Student: The target is lysozyme from Acetobacter persici.
Target sequence: MVTSVIFNSVEVISDFEGFRSNPYQDVRGIWTVGFGFTEWNGYQVTKTYPKSVSLSDAQQHLQVLADMTAKQIQSMVKIQLNQNQLTALTSFVFNVGQSNFKGSTMLKLLNSGHIQQASAQFLLWDHAGTHVVQGLLCRRRKEQMIFDTPLEN
Starting minibinder, 93 residues: MSREERLEALRREYREAFEREAAEFRREAEALVRGGASPAEKVEFLARVRQYALRFMKRYERRVRELGGDTRLADPLWESWFDLGDELKRLLQ

Folding the sequences together gives this model.
């Protein structure tokens, strides 16, 4: 009998995004802080705002964002998702955005009950524009592996 | 001992553990092939390897975080697990 492994979305997303206490620019020049946040307390992140964020506050903020993302996913996905599937999708949607997920072949396959085919779709999201982003495929493979991890007694 | 030294020691610890586990999984896969394992038994084996890899890497990443390291330091070992998974699938074909 395979022992179940349960994944927590805040833990997963925080590992992928990494924590930065001070503002930095991402690869596209967007001011970012914490676990990939572009807004803080309702204001856009800039070079000088916020001066810093604590790990604890960033984790609390991430929990709120992850919960919102999971709710968005559950409103769009018509099938029952186990916790690992929801976690993988939450990490994915956190990264690619709700709008892209809503129009995705992945969502269509999920809602048609084609779970394995939906899982394969993770690997297609390895580009920024026309170029493969280093490390993004690794993230997609990790998300796919989490999605495929059964929850059984 | 510095943080960097502790992270390097942790990295070596998990690399060595991976090599031992990979050798064991390869032997088990070969035994399944020799024993004429059913498609269901092969799928179940691959699921066990995947579950083990995830627990292994979750533990490793947690220990990296506890030392204040960037968990992306674990990415080379993730790639090793992915490569092993591909190898085991080929052996079981």
């Amino acid at each position: 009998m395979v022992t179940s492994v349960i994944f927590n979305s805040v833990e997963v997303i925080s590992d992928f995004e990494g924590f930065r206490s001070n503002p930095y620019q991402d690869v596209r020049g967007i001011w970012t802080v914490g676990f990939g946040f572009t807004e803080w307390n309702g204001y856009q992140v800039t070079k000088t705002y916020p001066k810093s964020v604590s790990l604890s506050d960033a984790q609390q903020h991430l929990q709120v964002l992850a919960d919102m993302t999971a709710k968005q996913i559950q409103s769009m996905v018509k099938i029952q998702l186990n916790q690992n599937q929801l976690t993988a999708l939450t990490s994915f949607v956190f990264n690619v955005g709700q709008s892209n997920f809503k129009g995705s072949t992945m969502l269509k396959l999920l809602n048609s009950g084609h779970i394995q085919q939906a899982s394969a779709q993770f690997l297609l999201w390895d580009h920024a524009g026309t170029h493969v982003v280093q490390g993004l495929l690794c993230r997609r493979r990790k998300e796919q592996m989490i999605f495929d991890t059964p929850l059984e007694n | 001992m510095s943080r960097e030294e502790r992270l390097e020691a942790l990295r070596r610890e998990y690399r060595e553990a991976f090599e031992r586990e990979a050798a064991e999984f390869r032997r088990e896969a070969e035994a399944l092939v020799r024993g004429g394992a059913s498609p269901a038994e092969k799928v179940e084996f691959l699921a066990r390897v995947r579950q083990y890899a995830l627990r292994f890497m979750k533990r490793y990443e947690r220990r990296v975080r506890e030392l204040g390291g960037d968990t992306r330091l674990a990415d080379p070992l993730w790639e090793s697990w992915f490569d092993l998974g591909d190898e085991l699938k080929r052996l079981l074909q």
Every structure and every binding effect discussed here is computed by a model, and none is measured. The first mutant is Phe82Asp, in the binder's third helix. What does Phe82 touch, and how does the mutant fare?

Tutor: The model gives no pose of the starting design that it trusts, so no contact can be assigned to Phe82. Phe82Asp ranks worse in the calculation, and the starting design stays the working design. The mutant has no trustworthy pose either. The contacts can't explain the result; the swap itself trades a large aromatic ring for a small negative charge.

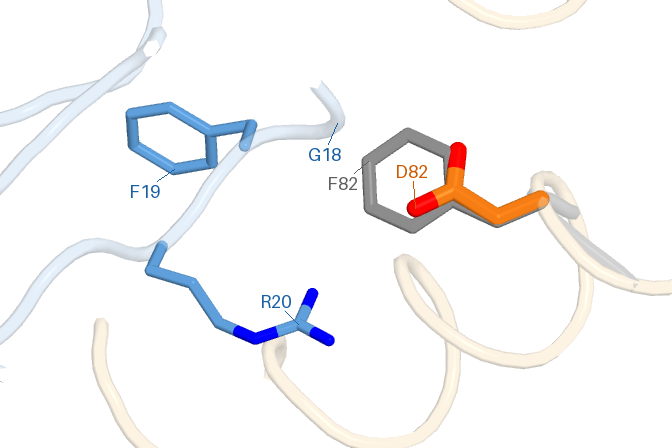
Phe82Asp with target residues Gly18, Phe19 and Arg20: old side chain gray, new one orange, target blue, and the old binder laid onto the new pose. Each close-up shows one of several predicted models, with close polar atoms joined by dashes; the text counts only contacts that most of the models share.

Student: Next is Arg62Met + Phe82Leu. Arg62 is in the second helix, and Phe82 now becomes a greasy residue instead of an acid.

Tutor: With no reliable pose, the old contacts of both residues remain unknown. The calculation disfavors the pair, so neither mutation is kept. The double mutant has no dependable pose, and nothing separates the loss of Arg62's positive charge from the loss of Phe82's ring.

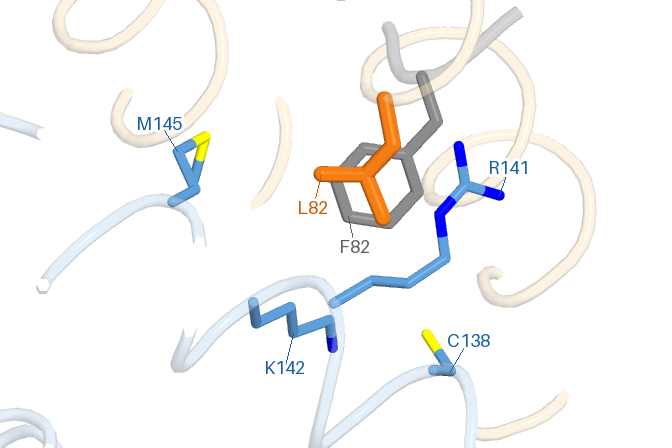
Phe82Leu beside target residues Cys138, Arg141, Lys142 and Met145.

Student: Now a single mutation in the second helix, Gln51Arg. It replaces a neutral polar side chain with a longer, positively charged one.

Tutor: Gln51 has no contacts we can rely on. The mutant ranks better, and Arg51 enters the working design. The model now commits to a pose, in which Arg51 packs against the target's Val5, Thr149 and Glu152 and forms a salt bridge with Glu152. Opposite charges probably help here: Arg can pair with an acid in a way that Gln cannot.

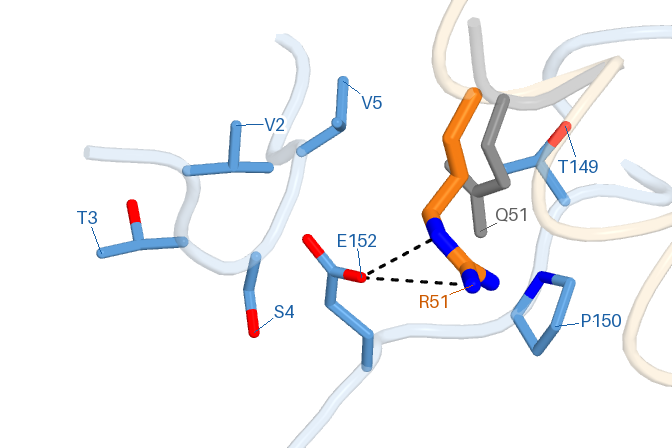
Gln51Arg with target residues Val2, Thr3, Ser4, Val5, Thr149, Pro150 and Glu152.

Student: The next mutant is Arg51Gln + Lys58Arg. It puts Gln back at 51 and swaps one positive residue for another two turns along the same helix.

Tutor: Before the change, Arg51 has the contacts just described, and Lys58 forms a salt bridge with the target's Glu11. Together the mutations rank worse, and the working design keeps Arg51 and Lys58. The trusted pose disappears, so no new contacts can be read. Losing the charge at 51 may contribute, in line with the previous mutant, but the effect of Lys58Arg isn't isolated.

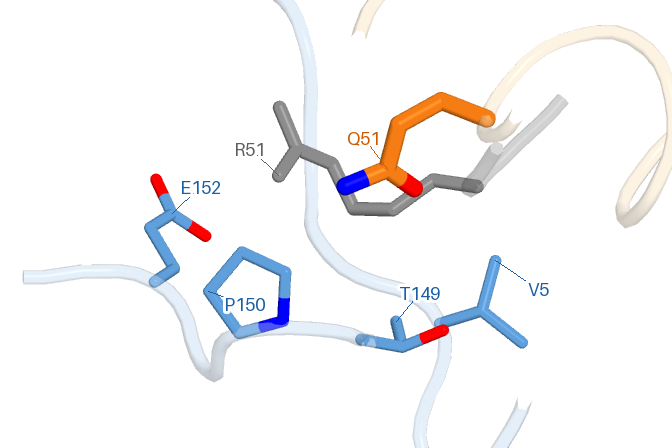
Arg51Gln with target residues Val5, Thr149, Pro150 and Glu152.

Student: Then Ala47Gly, near the start of the second helix. It removes only a methyl group.

Tutor: Ala47 rests against the target's Pro150. The calculation sees essentially no difference, so the working design keeps Ala47. Gly47 has no steady contact with the target. The lost contact is small, which may be why losing it hardly matters.

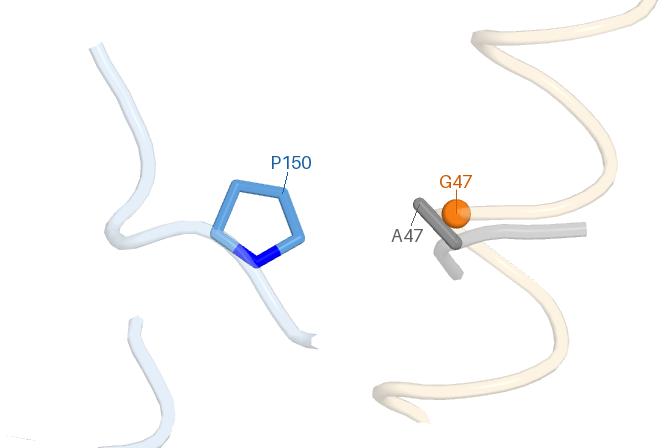
Ala47Gly with target residue Pro150.

Student: What about Glu79Arg, in the third helix? That reverses a charge.

Tutor: Glu79 only grazes the target's Cys138. The mutant ranks level with the working design, which is left unchanged. Arg79 finds no lasting contact, and Arg51 loses its packing on Thr149. Since Glu79 has so little to do in this pose, its replacement probably has little to disrupt.

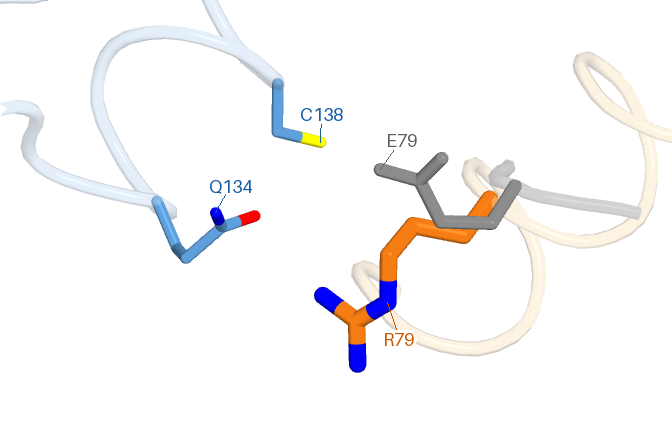
Glu79Arg with target residues Gln134 and Cys138.

Student: Asp75Leu + Phe82Glu comes next. One mutation removes an acid from the third helix, and the other adds one two turns later.

Tutor: Asp75 packs against Cys138 and forms a salt bridge with Lys142, while Phe82 lies against Arg141, Lys142 and Met145, all on one helix of the target. The pair ranks far worse, and both old residues stay. The model no longer offers a pose it trusts. Leu75 can't pair with Lys142's charge, and Glu82 lacks the ring that covered this patch, so either change could be harmful. Their shares can't be divided.

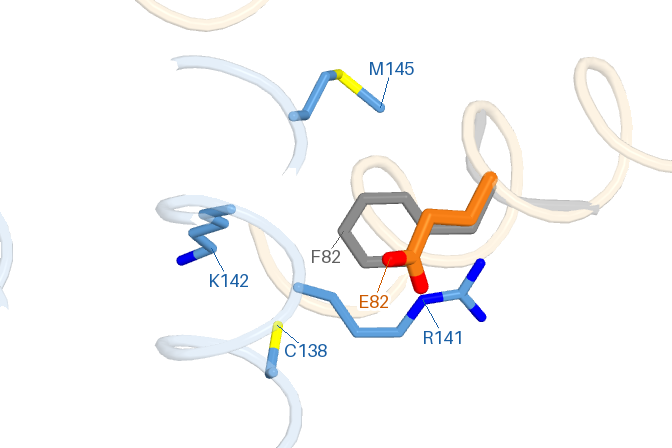
Phe82Glu with target residues Cys138, Arg141, Lys142 and Met145, the mutant laid onto the earlier design's pose.

Student: The next pair is Trp78Asp + Phe82Gln. Both aromatic residues on this face of the third helix become smaller and polar.

Tutor: Trp78 packs on Lys142, and Phe82 has the same three neighbors as before. This pair too is heavily disfavored by the calculation, and the working design stays as it is. Again there is no reliable pose. Two large aromatic surfaces vanish at once, a likely cause, though the pair doesn't show which one matters more.

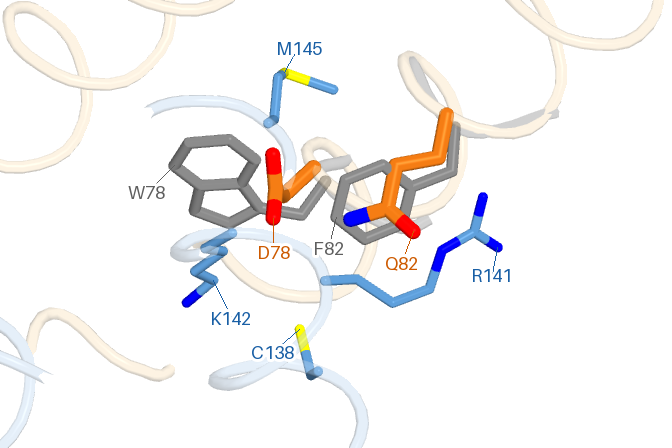
Trp78Asp and Phe82Gln with target residues Cys138, Arg141, Lys142 and Met145, the mutant laid onto the earlier design's pose.

Student: Back in the second helix, the mutant is Glu61Thr + Arg65Lys. The first removes a negative charge, and the second keeps a positive one.

Tutor: Glu61 is in a mixed position: it forms a salt bridge with Lys142 but also sits close to Asp15, another acid. Arg65 forms a salt bridge with that same Asp15. The pair ranks far better, and Thr61 and Lys65 join the working design. Thr61 now packs on Asp15, and Lys65 keeps the salt bridge. Elsewhere, Arg55 gains packing on Thr3, and Thr71 on Asp15. Relief of the repulsion between Glu61 and Asp15 may outweigh the lost salt bridge, but the two mutations are never tested apart.

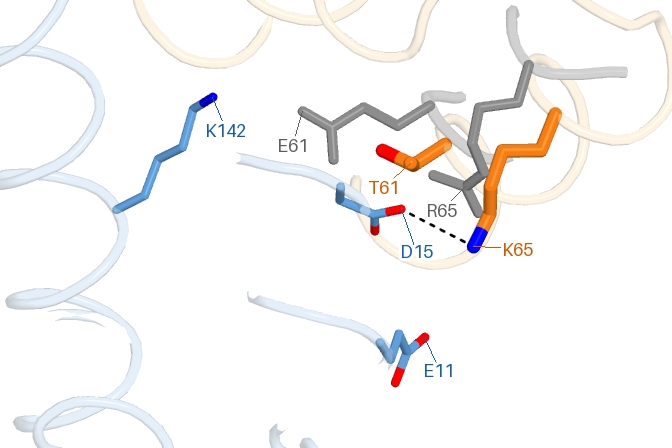
Glu61Thr and Arg65Lys with target residues Glu11, Asp15 and Lys142.

Student: Now Arg51Met + Arg55Thr, which takes away two positive charges one turn apart.

Tutor: In the current pose, Arg51 packs on Val2 and Thr149, and its side chain hydrogen-bonds to the backbone of Thr3. The side chain of Arg55 also bonds to that backbone, and it packs on Thr3 and Val5. The double mutant ranks worse, so both arginines remain. Met51 packs on Val5 and Thr149, but Thr55 just brushes Val5. Leu54 also loses Ile146, and Lys58 loses its salt bridge with Glu11. The likely cost is the lost hydrogen bonding to the Thr3 backbone, which neither new residue replaces. Blame can't be assigned to one position.

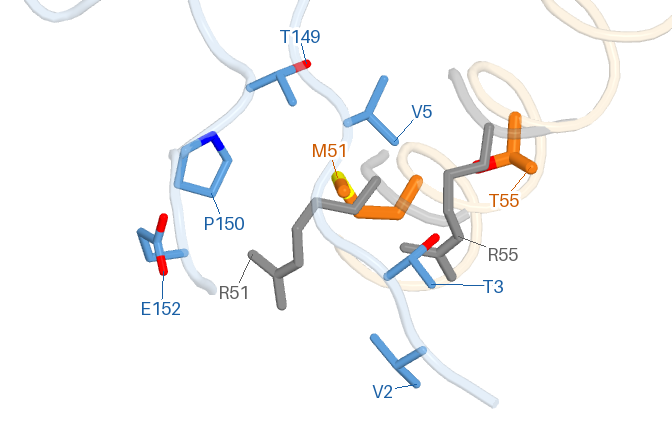
Arg51Met and Arg55Thr with target residues Val2, Thr3, Val5, Thr149, Pro150 and Glu152.

Student: Lys58Met + Phe82Leu is next, so both new side chains are greasy and flexible.

Tutor: Lys58 forms a salt bridge with Glu11, and its side chain hydrogen-bonds to the backbone of Ile6. Phe82 still covers Arg141, Lys142 and Met145. The calculation disfavors this mutant, and neither mutation is carried forward. Met58 packs on Phe7, while Leu82 keeps Arg141 and Met145 but loses Lys142. There are gains elsewhere, including a salt bridge from Arg62 to Glu11, and also losses: Arg55 leaves Thr3, and Asp75 leaves Cys138. Met can't replace Lys58's charge, and Leu is smaller than Phe; either may count.

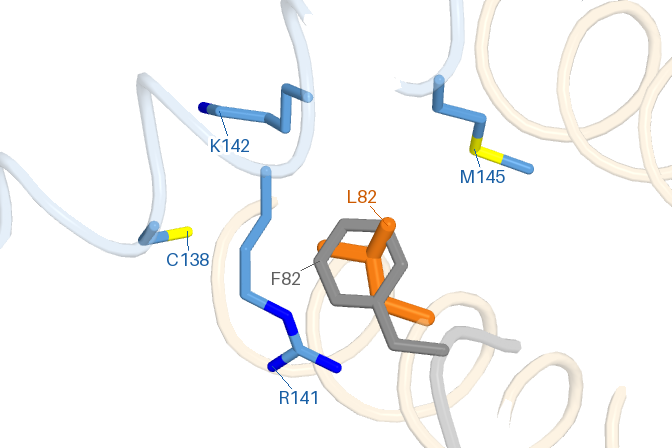
Phe82Leu with target residues Cys138, Arg141, Lys142 and Met145.

Student: Next comes one mutation alone, Leu54Phe, in the middle of the second helix. Both residues are hydrophobic, but Phe is bulkier.

Tutor: Leu54 is surrounded by target residues: Val5, Phe7, Met145, Ile146 and Thr149. The mutant ranks far worse, and Leu54 stays. Phe54 keeps only Phe7 and Met145. Nearby, Arg55 loses its packing on Thr3 and Val5, and Lys58 loses its hydrogen bond to the Ile6 backbone, though Ala47 regains Pro150. The ring is probably too large for a space that suits Leu.

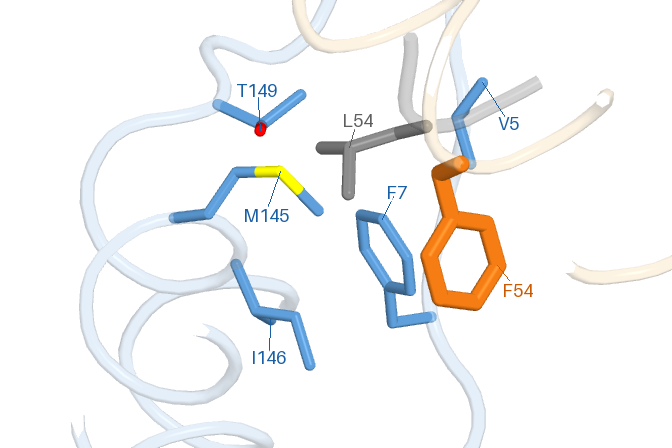
Leu54Phe with target residues Val5, Phe7, Met145, Ile146 and Thr149.

Student: Trp78Glu now changes Trp78 by itself. Could an acid do well next to Lys142?

Tutor: Trp78 packs on Lys142, so the question is whether a negative charge can stand in for a broad aromatic surface. By the calculation it can't: the mutant falls far behind, and Trp78 remains. No trusted pose survives to show where Glu78 goes. The lost aromatic surface is the likeliest reason, and here no second mutation shares the blame.

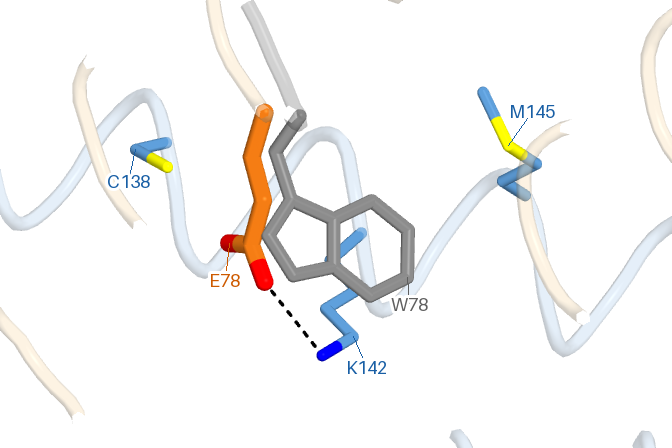
Trp78Glu with target residues Cys138, Lys142 and Met145.

Student: Ala47Gly returns, this time with a new residue at 51: Ala47Gly + Arg51Ile.

Tutor: Ala47 has no steady contact in the present pose. Arg51 packs on Val2 and Thr149 and hydrogen-bonds to the Thr3 backbone. This pair is favored by the calculation, so the working design now carries Gly47 and Ile51. Gly47 still touches nothing steadily, while Ile51 packs on Val2 and Ser4. Arg55 gains a side-chain hydrogen bond to the backbone of Ser4. A compact greasy residue probably suits Val2 well, although this mutant alone doesn't separate the two changes.

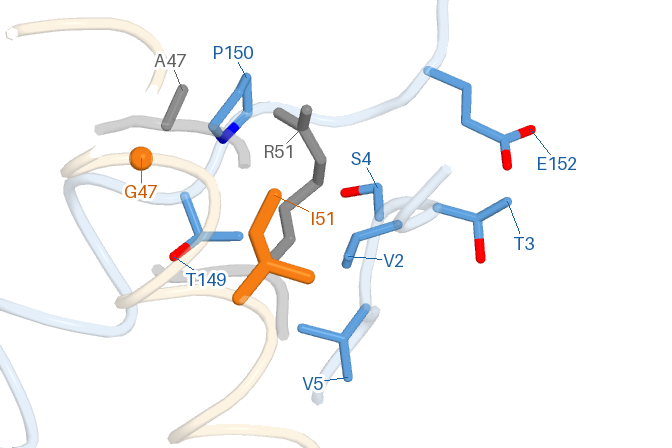
Ala47Gly and Arg51Ile with target residues Val2, Thr3, Ser4, Val5, Thr149, Pro150 and Glu152.

Student: The following mutant is Ile51Arg + Asp75Arg. It restores Arg at 51 and reverses the charge at 75.

Tutor: Ile51 has its contacts with Val2 and Ser4, and Asp75 has Cys138 and the salt bridge with Lys142. The pair ranks far worse, and the working design holds on to Ile51 and Asp75. Arg51 packs on Thr149 only. Arg75 still packs on Cys138, but the salt bridge is gone. Leu54 also loses Val5, and Thr61 loses Asp15. Placing a positive charge where an acid had paired with Lys142 is a plausible cause, but the change at 51 is mixed in.

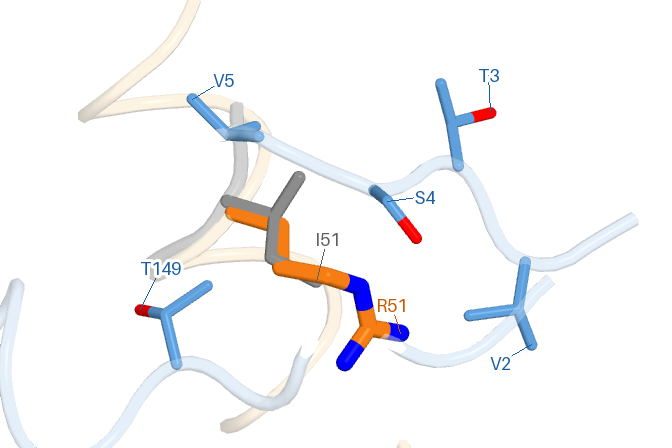
Ile51Arg with target residues Val2, Thr3, Ser4, Val5 and Thr149.

Student: Leu54Phe comes back too, joined by a loss of charge: Leu54Phe + Lys65Ala.

Tutor: Leu54 packs on Val5, Phe7, Met145 and Thr149, and Lys65 holds its salt bridge with Asp15. The calculation strongly disfavors the mutant, and both residues are retained. The pose is no longer dependable. Phe54 already ranks far worse by itself, so its bulk is a likely part of the problem; how much the missing Lys65 charge adds is unknown.

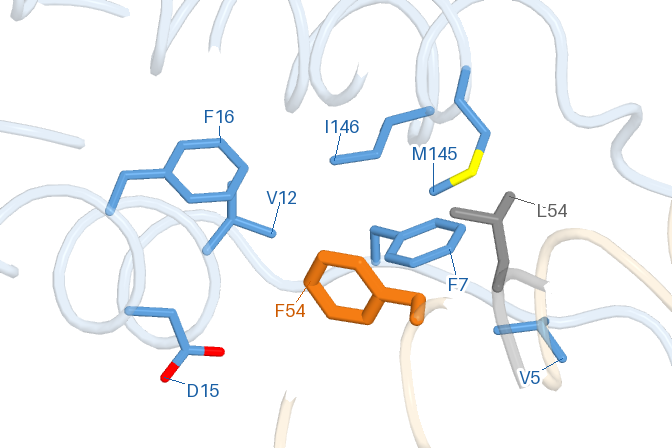
Leu54Phe with target residues Val5, Phe7, Val12, Asp15, Phe16, Met145 and Ile146.

Student: What happens with Ile51Met + Lys58Arg? Position 51 stays greasy, and 58 stays positive.

Tutor: Ile51 packs on Val2 and Ser4; Lys58 bonds to the Ile6 backbone and pairs with Glu11. Even these mild swaps rank worse together, so the working design doesn't change. Met51 touches Ser4, Val5 and Thr149. Arg58 keeps both of Lys58's interactions and adds packing on Phe7, while Leu54 loses Val5. The contacts don't clearly account for the drop. Met's longer, more flexible chain may fit less well than Ile, but that is only a guess.

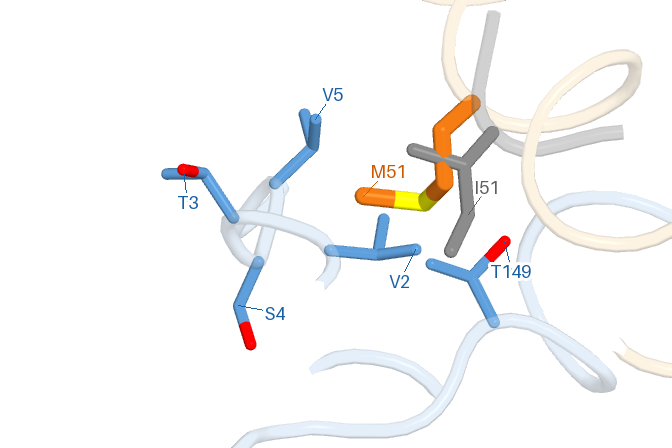
Ile51Met with target residues Val2, Thr3, Ser4, Val5 and Thr149.

Student: Last, Ile51Arg on its own, with Gly47 left in place.

Tutor: Ile51 is still packed on Val2 and Ser4. The single mutant ranks worse, and Ile51 stays. Arg51 packs only on Val2, Leu54 loses Val5, and Arg55 loses its hydrogen bond to the Ser4 backbone. With Gly47 present, then, Ile is preferred to Arg, perhaps because its greasy side chain is better matched to Val2.

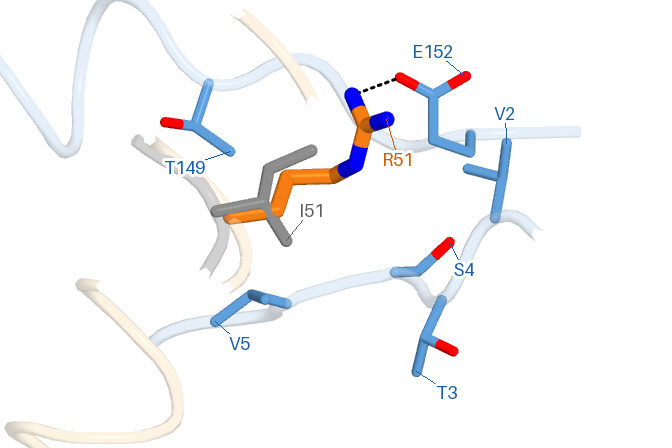
Ile51Arg with target residues Val2, Thr3, Ser4, Val5, Thr149 and Glu152.

Student: So which design finishes as the overall best?

Tutor: It is the one carrying Gly47, Ile51, Thr61 and Lys65, and it ranks far better than the starting design in the calculation.
Final design: MSREERLEALRREYREAFEREAAEFRREAEALVRGGASPAEKVEFLGRVRIYALRFMKRYTRRVKELGGDTRLADPLWESWFDLGDELKRLLQ

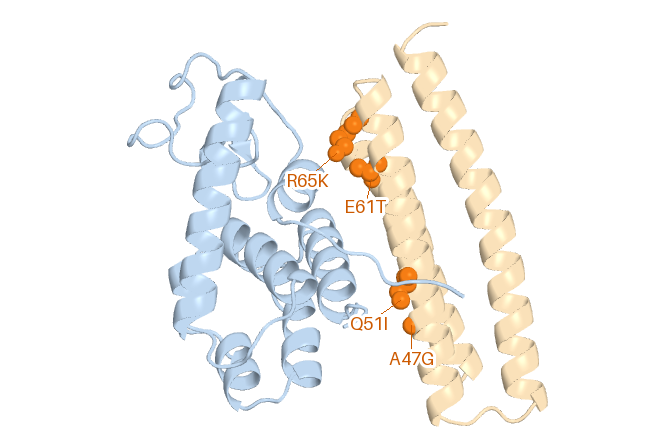
The whole final complex, target pale blue and binder pale orange, with the side chains that differ from the start shown as orange spheres.

Student: What does this target want from a binder, then?

Tutor: The predictions favor two helices with different jobs. The second lies along the target's early loop, residues 2 to 7, and reaches Met145 and Thr149. It wants a snug hydrophobic core there: Leu at 54, where Phe ranks far worse, and Ile at 51. Arg at 51 beats Gln in the starting design but loses to Ile later, and Met has been tried only alongside other changes.

Around that core, positive side chains suit the loop's backbone and nearby acids. Arg55 hydrogen-bonds to the backbone of Thr3 and Ser4, Lys58 pairs with Glu11, and Lys65 pairs with Asp15. Every mutant that changes one of these three, apart from the swap of Arg65 for Lys, ranks worse, but always with a second mutation present, so their individual worth is uncertain. Near Asp15, avoiding another acid looks sensible: Thr61 arrives with a large predicted gain, shared with Lys65.

The third helix faces Cys138, Arg141 and Lys142. It wants broad aromatic residues at 78 and 82 and an acid at 75 to pair with Lys142. The case for Trp78 is the clearest, because Glu alone ranks far worse. Every replacement of Phe82 ranks worse, but the only one tested alone was in the starting design, without a trusted pose. Asp75 has been changed only in pairs. Positions 47 and 79 look tolerant: Gly47 and Arg79 each made almost no difference when tested alone.

In short, the predictions favor keeping the greasy core compact, the aromatic surface broad, and each charge opposite its partner.